The target is 30S ribosomal protein S24e from a Euryarchaeota archaeon, with this sequence: MEVIERKENPMLDRVELQFRWDHPDSPTPSLTQMVEATAKAEPGSKKNLIFVKNVNTRFGMARTSGVAIVYGSEESASIEPRYVVERHKAAANSEPEAAVKPPEPPAKPPEAEDQDEEGGGD

The starting binder is a nanobody of 118 residues: QVQLVESGGGLVQAGGSLRLSCAASGSTFRILTEGWYRQAPGKERELVAAIYLLSGRTYYADSVKGRFTISRDNAKNTVYLQMNSLKPEDTAVYYCAAVNRRTEEYYWGQGTQVTVSS

Predicted complex (target, then binder):
Amino acid sequence: MEVIERKENPMLDRVELQFRWDHPDSPTPSLTQMVEATAKAEPGSKKNLIFVKNVNTRFGMARTSGVAIVYGSEESASIEPRYVVERHKAAANSEPEAAVKPPEPPAKPPEAEDQDEEGGGD
Amino acid sequence: QVQLVESGGGLVQAGGSLRLSCAASGSTFRILTEGWYRQAPGKERELVAAIYLLSGRTYYADSVKGRFTISRDNAKNTVYLQMNSLKPEDTAVYYCAAVNRRTEEYYWGQGTQVTVSS
């Protein structure tokens, strides 16, 4: 994960990280993997206060981009919409680090991953 | 439904001090953060200092660190900005602000002028 831009929003008690993730020989990163990488990129942060949004995968480049929101407290994190919170909880409960999905048929994983990541579904 | 009233601005010589006050009234129980912004002529409004209501943690812009101190009196619902070692560059209209943690809505005071003469 590469942080392209880091913006502090002190009034909302959060840091906003625009990121890029190049994965030429790997599957599209999972939500949980992006949260873990964000925690490493922002020392002192807590995983339960990290929310990843606006995820977009460019399959021709094997590149995923998005925004990671890092809150300073549970009180401040309560402004996140419920569907975002539930999506992060579901991802954390269901995924070991490496295998969100069963092995897929030879269909292009980037295309399937883009739909899964961007479909906006929780 | 939050009203913010600033006071304490004025004219002061470089190297001097001022203390700004911001009294909050109304439905203040959902305020996440109170802070001070400033706007100099021809410039964008910038955040100078902030304080989180529950934790008491503070934030300062680099340009004021070590010179300004934000504090809060919870009993009076009042936030203070102690401004020491003032410079002509600190000349601006200072605005008190509060943000609602539920709605992310900002409430603004009317502003108070601070003028630092050399």

The site on the target includes a loop of Pro10, Met11 and Leu12, flanked by the strand residues Asn9, Asp13 and Arg14. Beside it lie Ser73 and the helical residues Glu75, Ser76, Ser78 and Ile79. Numbering runs sequentially along each chain and follows no antibody scheme.

All structures and outcomes here are computed, and none is confirmed by experiment. Each trial is made on the best design so far, called the baseline, and compared with it.

## Trial 1: Ala50 and Tyr59

True or false: A50Q with Y59M, both in CDR2, would cost the binder some of its binding. True, and the predicted loss is large.

In the baseline, the binder's Tyr59 rests on target Pro10, and its Ala50 just reaches target Met11. The variant cannot be placed reliably, so its contacts are unknown. Losing a ring against proline may hurt, as may crowding a polar glutamine beside methionine.

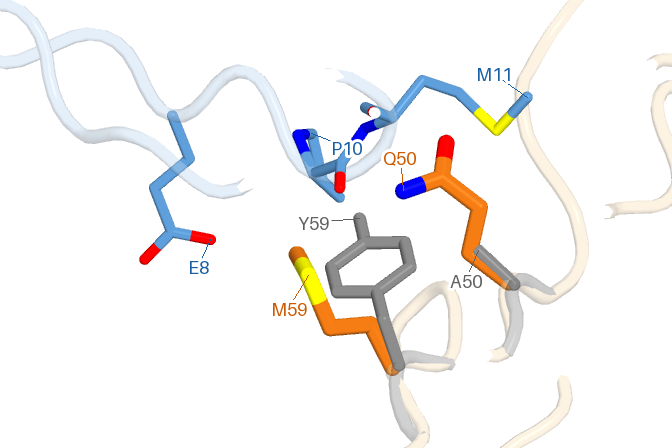
A50Q and Y59M are laid onto the baseline pose, with old side chains gray, new ones orange, and target Glu8, Pro10 and Met11 blue. In every panel, a dashed line is a polar contact in that particular model; only those that persist from model to model count as bonds in the text.

## Trial 2: Glu34

Would E34N, in CDR1, be considered an affinity-maturing change? Yes, predicted affinity rises, and this variant becomes the baseline.

Both glutamate and asparagine only graze target Met11, so the contacts do not explain the gain. One possibility is that an uncharged residue is easier to accommodate near a hydrophobic side chain.

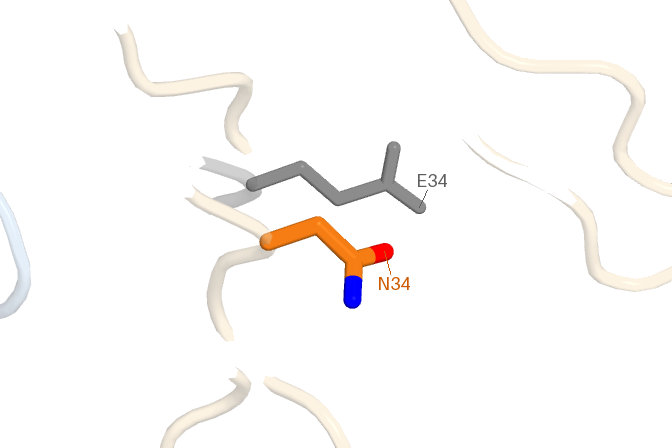
E34N is shown with no target residue close enough to be drawn.

## Trial 3: Thr103

Does T103E, in CDR3, give a stronger binder, a weaker binder, or no change? Essentially no change is predicted, and the baseline stays.

Threonine has no steady contact, and glutamate only brushes target Ile79. Elsewhere, the binder's Leu32 trades target Leu12 for Ile79, and its Arg102 approaches the similarly charged target Arg82. Position 103 seems peripheral enough to tolerate a charge.

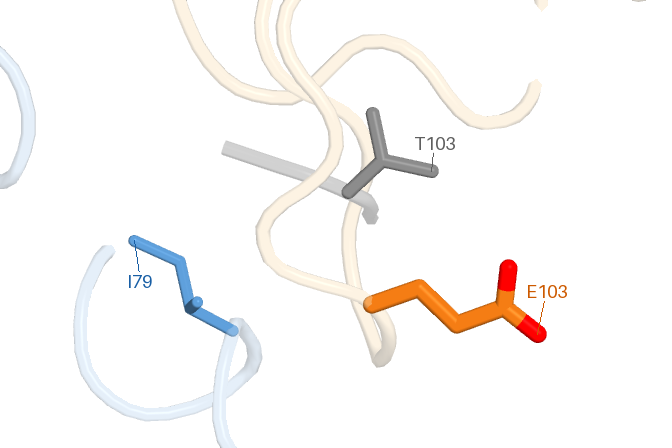
T103E is shown beside target Ile79.

## Trial 4: Ala98

True or false: A98K, in CDR3, would weaken binding. False; predicted binding stays about level, and the replacement is not kept.

Lysine, like alanine, makes only glancing contact with target Met11. The binder's Leu32 gains packing on target Ile79 and its Ser55 a backbone hydrogen bond to target Glu75, while its Glu104 leaves target Leu12. These adjustments may offset one another.

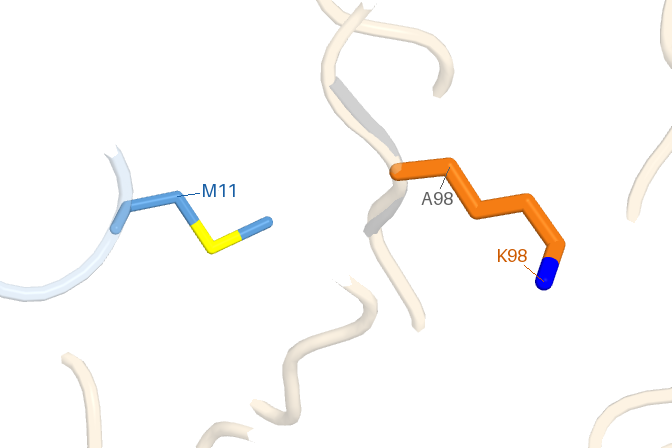
A98K is shown near target Met11, with the old binder laid onto the new pose.

## Trial 5: Thr33 and Arg102

Would T33V in CDR1, together with R102Y in CDR3, mature affinity? Yes, modelled affinity improves, and both replacements enter the baseline.

The binder's Thr33 lies against target Met11 and hydrogen-bonds to its backbone. Valine, similar in shape but nonpolar, keeps only the packing. The binder's Tyr52 now bonds to the backbone of target Met11 and Asp13, and its Leu32 moves from target Leu12 to Ile79. At position 102, arginine skims target Ile79, whereas tyrosine has no lasting contact. Valine plausibly suits methionine better, but either replacement could supply the gain.

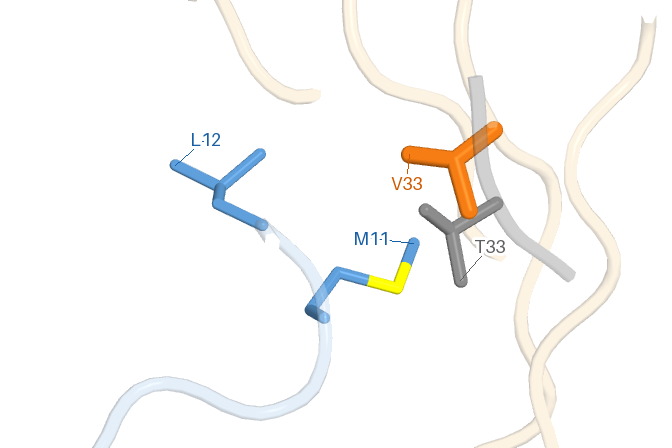
T33V is shown with target Met11 and Leu12.

## Trial 6: Leu32 and Tyr106

Where does L32N in CDR1 with Y106L in CDR3 belong: stronger binder, weaker binder, or no change? It is predicted to be a far weaker binder and is dropped.

The baseline sets its Leu32 against target Glu75 and Ile79, and its Tyr106 against target Met11. No dependable pose emerges for the variant. A polar asparagine and a smaller leucine might loosen packing on the helix and the loop at once.

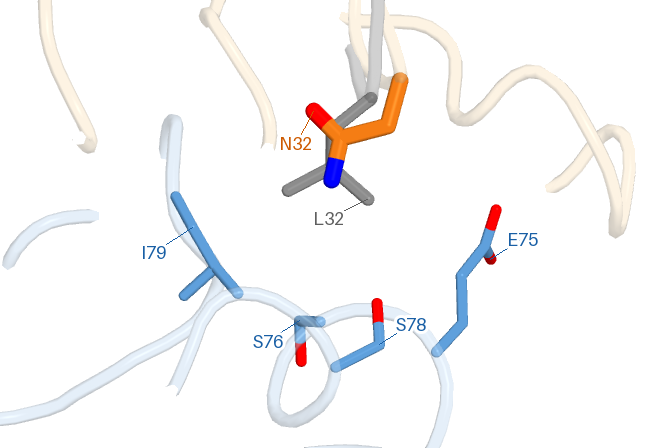
L32N is laid onto the baseline pose beside target Glu75, Ser76, Ser78 and Ile79.

## Trial 7: Ala50 and Leu54

True or false: A50V with L54R, both in CDR2, would sacrifice some binding. False; computed binding is about the same, and the baseline stands.

Valine turns alanine's faint contact with target Met11 into packing. Arginine keeps leucine's backbone hydrogen bond to target Glu75 but loses the packing there, and forms no salt bridge despite its opposite charge. The binder's Tyr52 exchanges bonds to the backbone of target Pro10 and Asp13 for one to Leu12, and reaches target Ser76. Gains and losses may cancel.

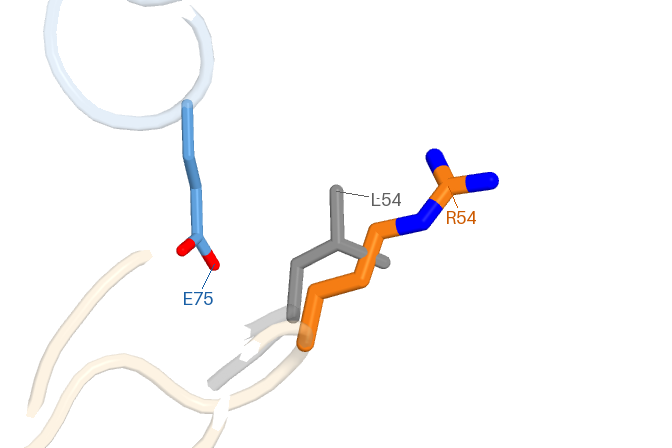
L54R is shown near target Glu75, with the old binder laid onto the new pose.

## Trial 8: Glu104 and Tyr106

Would the CDR3 pair E104Q and Y106F count as affinity-maturing? No, it sharply erodes predicted affinity and is discarded.

The binder's Glu104 forms a salt bridge with target Arg14 and lies against target Leu12 and Ile79. Glutamine retains only Ile79, adding a hydrogen bond to its backbone. Phenylalanine at 106 still covers target Met11 and also meets Leu12. The lost salt bridge is a likely cause, though the missing tyrosine hydroxyl could matter too.

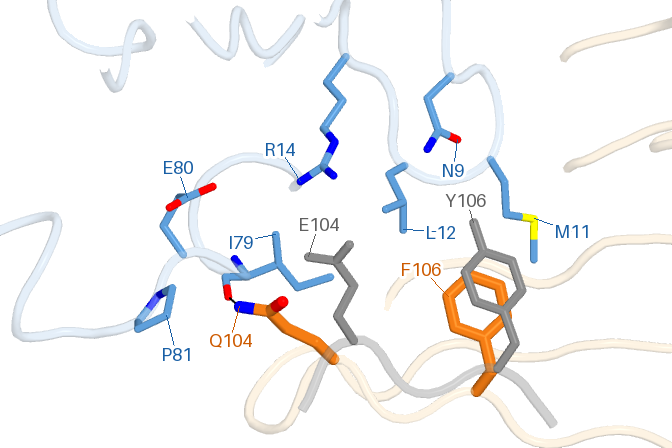
E104Q and Y106F are shown among target residues including Met11, Leu12, Arg14 and Ile79.

## Trial 9: Tyr106

Does Y106I alone make the binder stronger, weaker, or no different? Much weaker, the prediction says, so tyrosine stays.

Tyrosine presses against target Met11, while isoleucine finds no steady partner. The binder's Glu104 also loses target Leu12 and comes near the negative target Glu80. Hydrophobicity alone appears insufficient here, perhaps because a short, branched side chain lacks the ring's reach.

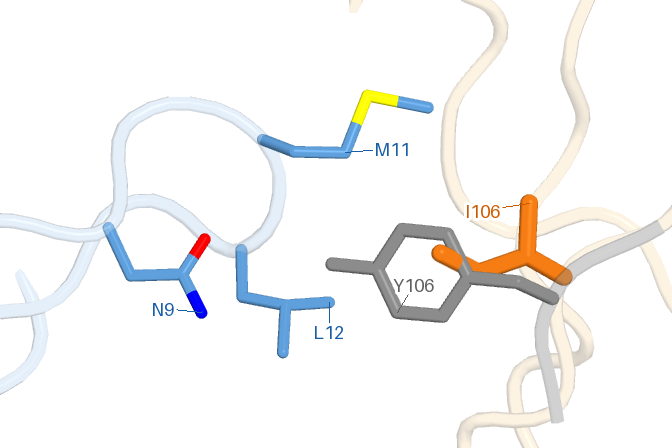
Y106I is shown with target Asn9, Met11 and Leu12.

## Trial 10: Leu32 and Val33

True or false: L32Y with V33S, both in CDR1, would reduce binding. True; modelled binding falls steeply, and neither is kept.

Tyrosine loses leucine's hold on target Glu75 and Ile79, and serine scarcely reaches target Met11, where valine packs. The pose shifts, and the binder's Tyr52 and Arg57 lose hydrogen bonds to the target. The two aliphatic side chains may help seat CDR2 as well as making their own contacts.

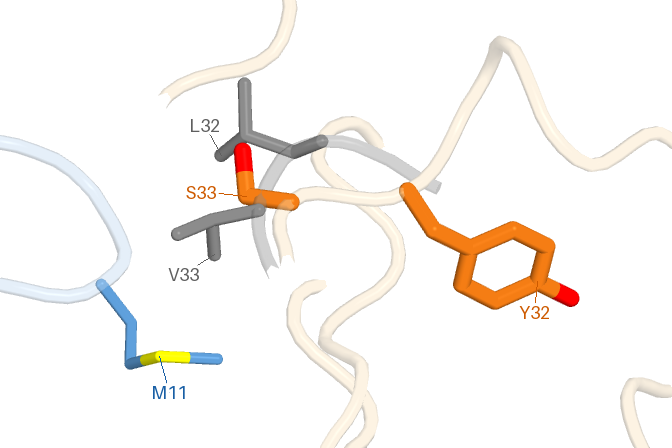
L32Y and V33S are shown near target Met11, with the old binder laid onto the new pose.

## Trial 11: Tyr52 and Tyr59

Would Y52H with Y59F, both in CDR2, mature affinity? No, predicted affinity declines, and the baseline is unchanged.

The binder's Tyr52 hydrogen-bonds to the backbone of target Pro10, Met11 and Asp13, and leans on Asp13 and Glu75. Histidine keeps only the Met11 bond, and the binder's Leu32 loses target Glu75. Phenylalanine at 59 preserves the packing on target Pro10, so the shorter histidine is the likelier cause, although the pair leaves this unproven.

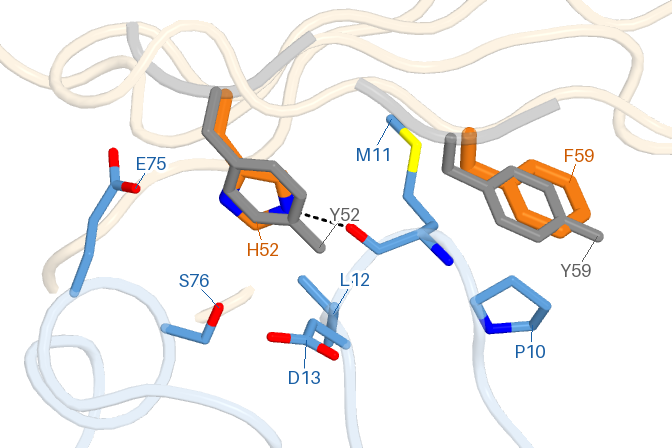
Y52H and Y59F are shown among target residues including Pro10, Met11, Asp13 and Glu75.

## Trial 12: Val33 and Arg101

Which bin fits V33S in CDR1 with R101H in CDR3: stronger, weaker, or no change? Predicted binding is far weaker, and the pair is set aside.

Serine bonds to the backbone of target Met11 but gives up valine's packing. Histidine bonds to target Ser78, which arginine only grazes. Meanwhile, the binder's Tyr52 loses its bonds to target Met11 and Asp13, as in trial 10. New hydrogen bonds apparently do not repay these losses, though serine's share is not isolated.

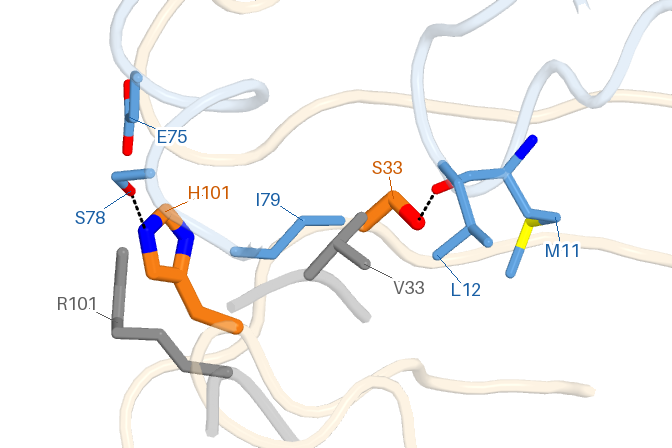
R101H and V33S are shown with target Met11, Leu12, Glu75, Ser78 and Ile79.

## Trial 13: Tyr52 and Arg57

True or false: Y52D with R57G, both in CDR2, would cost binding. True; the computed loss is large, and the baseline remains.

The binder's Tyr52 spans the target's loop and helix, while its Arg57 forms a salt bridge with target Asp13 and a hydrogen bond with target Ser73. The variant has no trustworthy pose. Glycine cannot replace the arginine side chain, and aspartate would probably be repelled by target Asp13 and Glu75.

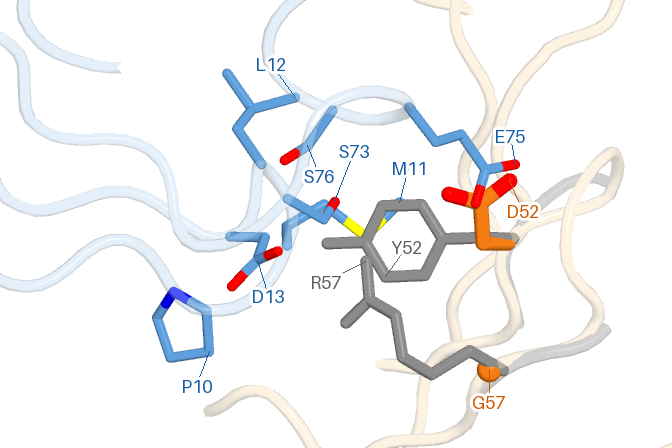
Y52D and R57G are laid onto the baseline pose near target residues including Met11, Asp13, Ser73 and Glu75.

## Trial 14: Asn34 and Leu54

Would N34G in CDR1 with L54D in CDR2 be an affinity-maturing change? Yes, expected affinity increases, and both are carried into the baseline.

Glycine, like asparagine, hardly meets target Met11. Aspartate gives up leucine's packing and backbone bond with target Glu75 and puts a like charge nearby, which is normally unfavorable. However, the binder's Arg57 gains a salt bridge to that glutamate. Its Tyr52 gains target Ser76 while losing bonds to Pro10 and Asp13. The rearrangement may outweigh the repulsion, or glycine may provide the benefit.

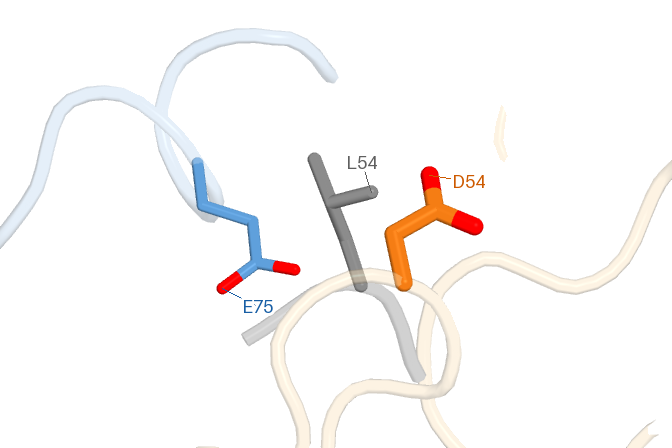
L54D is shown beside target Glu75.

## Trial 15: Ala97 and Glu104

Is the CDR3 pair A97I and E104R a case of stronger binding, weaker binding, or no change? Much weaker binding is predicted, so it is not adopted.

The binder's Ala97 is at the fringe of target Met11, and its Glu104 pairs with target Arg14. The variant's placement is too uncertain to assign contacts. Arginine could turn that attraction into repulsion, and isoleucine might add crowding.

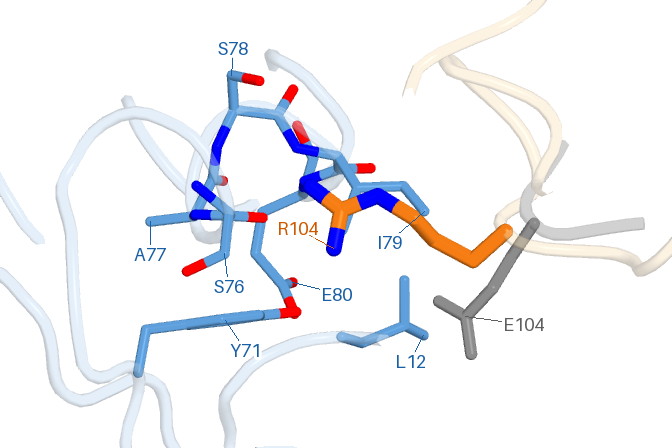
E104R is laid onto the baseline pose near target residues including Leu12, Ile79 and Glu80.

## Trial 16: Tyr106

True or false: Y106S, in CDR3, would lose some binding. True; predicted binding drops greatly, and tyrosine is retained.

Serine loses the contact with target Met11 and only brushes target Asn9. The pose changes, with the binder's Tyr52 sliding from target Glu75 and Ser76 to Ile79. Together with Y106I, this suggests that the large ring helps hold the binder in place.

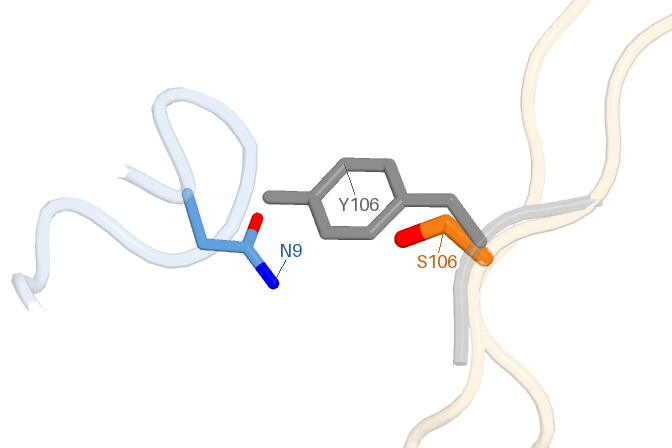
Y106S is shown near target Asn9, with the old binder laid onto the new pose.

## Trial 17: Tyr59 and Glu104

Would Y59I in CDR2 with E104K in CDR3 mature affinity? No, modelled affinity erodes severely, and neither is kept.

Isoleucine only skims target Pro10, where tyrosine packs. Lysine keeps glutamate's contact with target Leu12 but loses Ile79 and the Arg14 salt bridge. The binder shifts, and its Tyr52 loses target Met11, Glu75 and Ser76. Charge reversal is a plausible cause, though losing the ring may contribute.

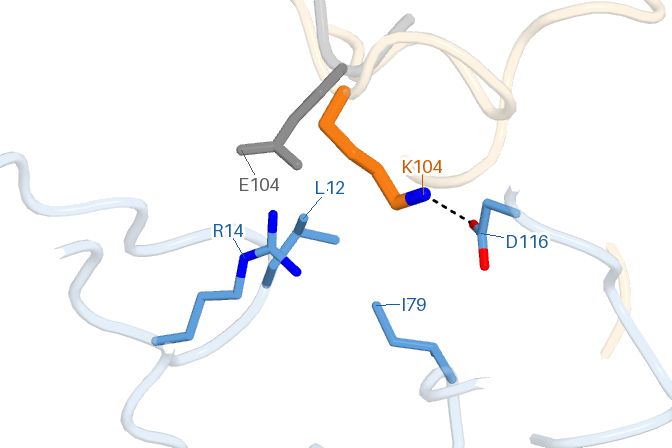
E104K is shown with target Leu12, Arg14, Ile79 and Asp116, with the old binder laid onto the new pose.

## What the predictions favor

The best design comes from trial 14 and has this sequence: QVQLVESGGGLVQAGGSLRLSCAASGSTFRILVGGWYRQAPGKERELVAAIYLDSGRTYYADSVKGRFTISRDNAKNTVYLQMNSLKPEDTAVYYCAAVNRYTEEYYWGQGTQVTVSS

It differs from the start by T33V, E34G, L54D and R102Y. Its interface is modelled with confidence, and it is predicted to bind far better than the starting design.

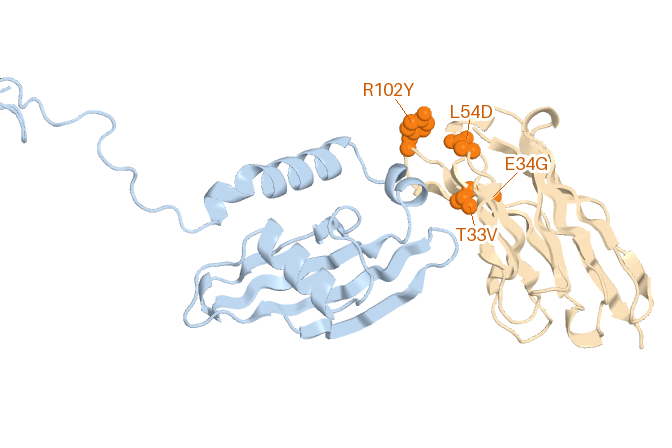
The final complex shows the target in pale blue and the binder in pale orange, with side chains that differ from the start as orange spheres.

The predictions favor a hydrophobic and aromatic cradle around the target's Pro10, Met11 and Leu12, built from the binder's Val33, Tyr37, Leu47, Tyr59, Val99 and Tyr106. The evidence is clearest for Tyr106, where isoleucine or serine alone is very costly. The roles of Tyr37, Leu47 and Val99 rest on contacts only.

Around that cradle, the favored binder has an aliphatic Leu32 on target Ile79 and a Tyr52 long enough to link the loop backbone with the helix. Its charges complement the site, with Arg57 meeting target Asp13 and Glu75, and Glu104 meeting target Arg14. These preferences are inferred from paired replacements. Binder position 34 does better uncharged, while 98 and 103 tolerate the charges tried.

The predictions argue against shrinking the binder's rings at 52 and 106, putting serine at 33, or removing the negative charge at 104. They also discourage giving up packing on target Met11 for an extra hydrogen bond.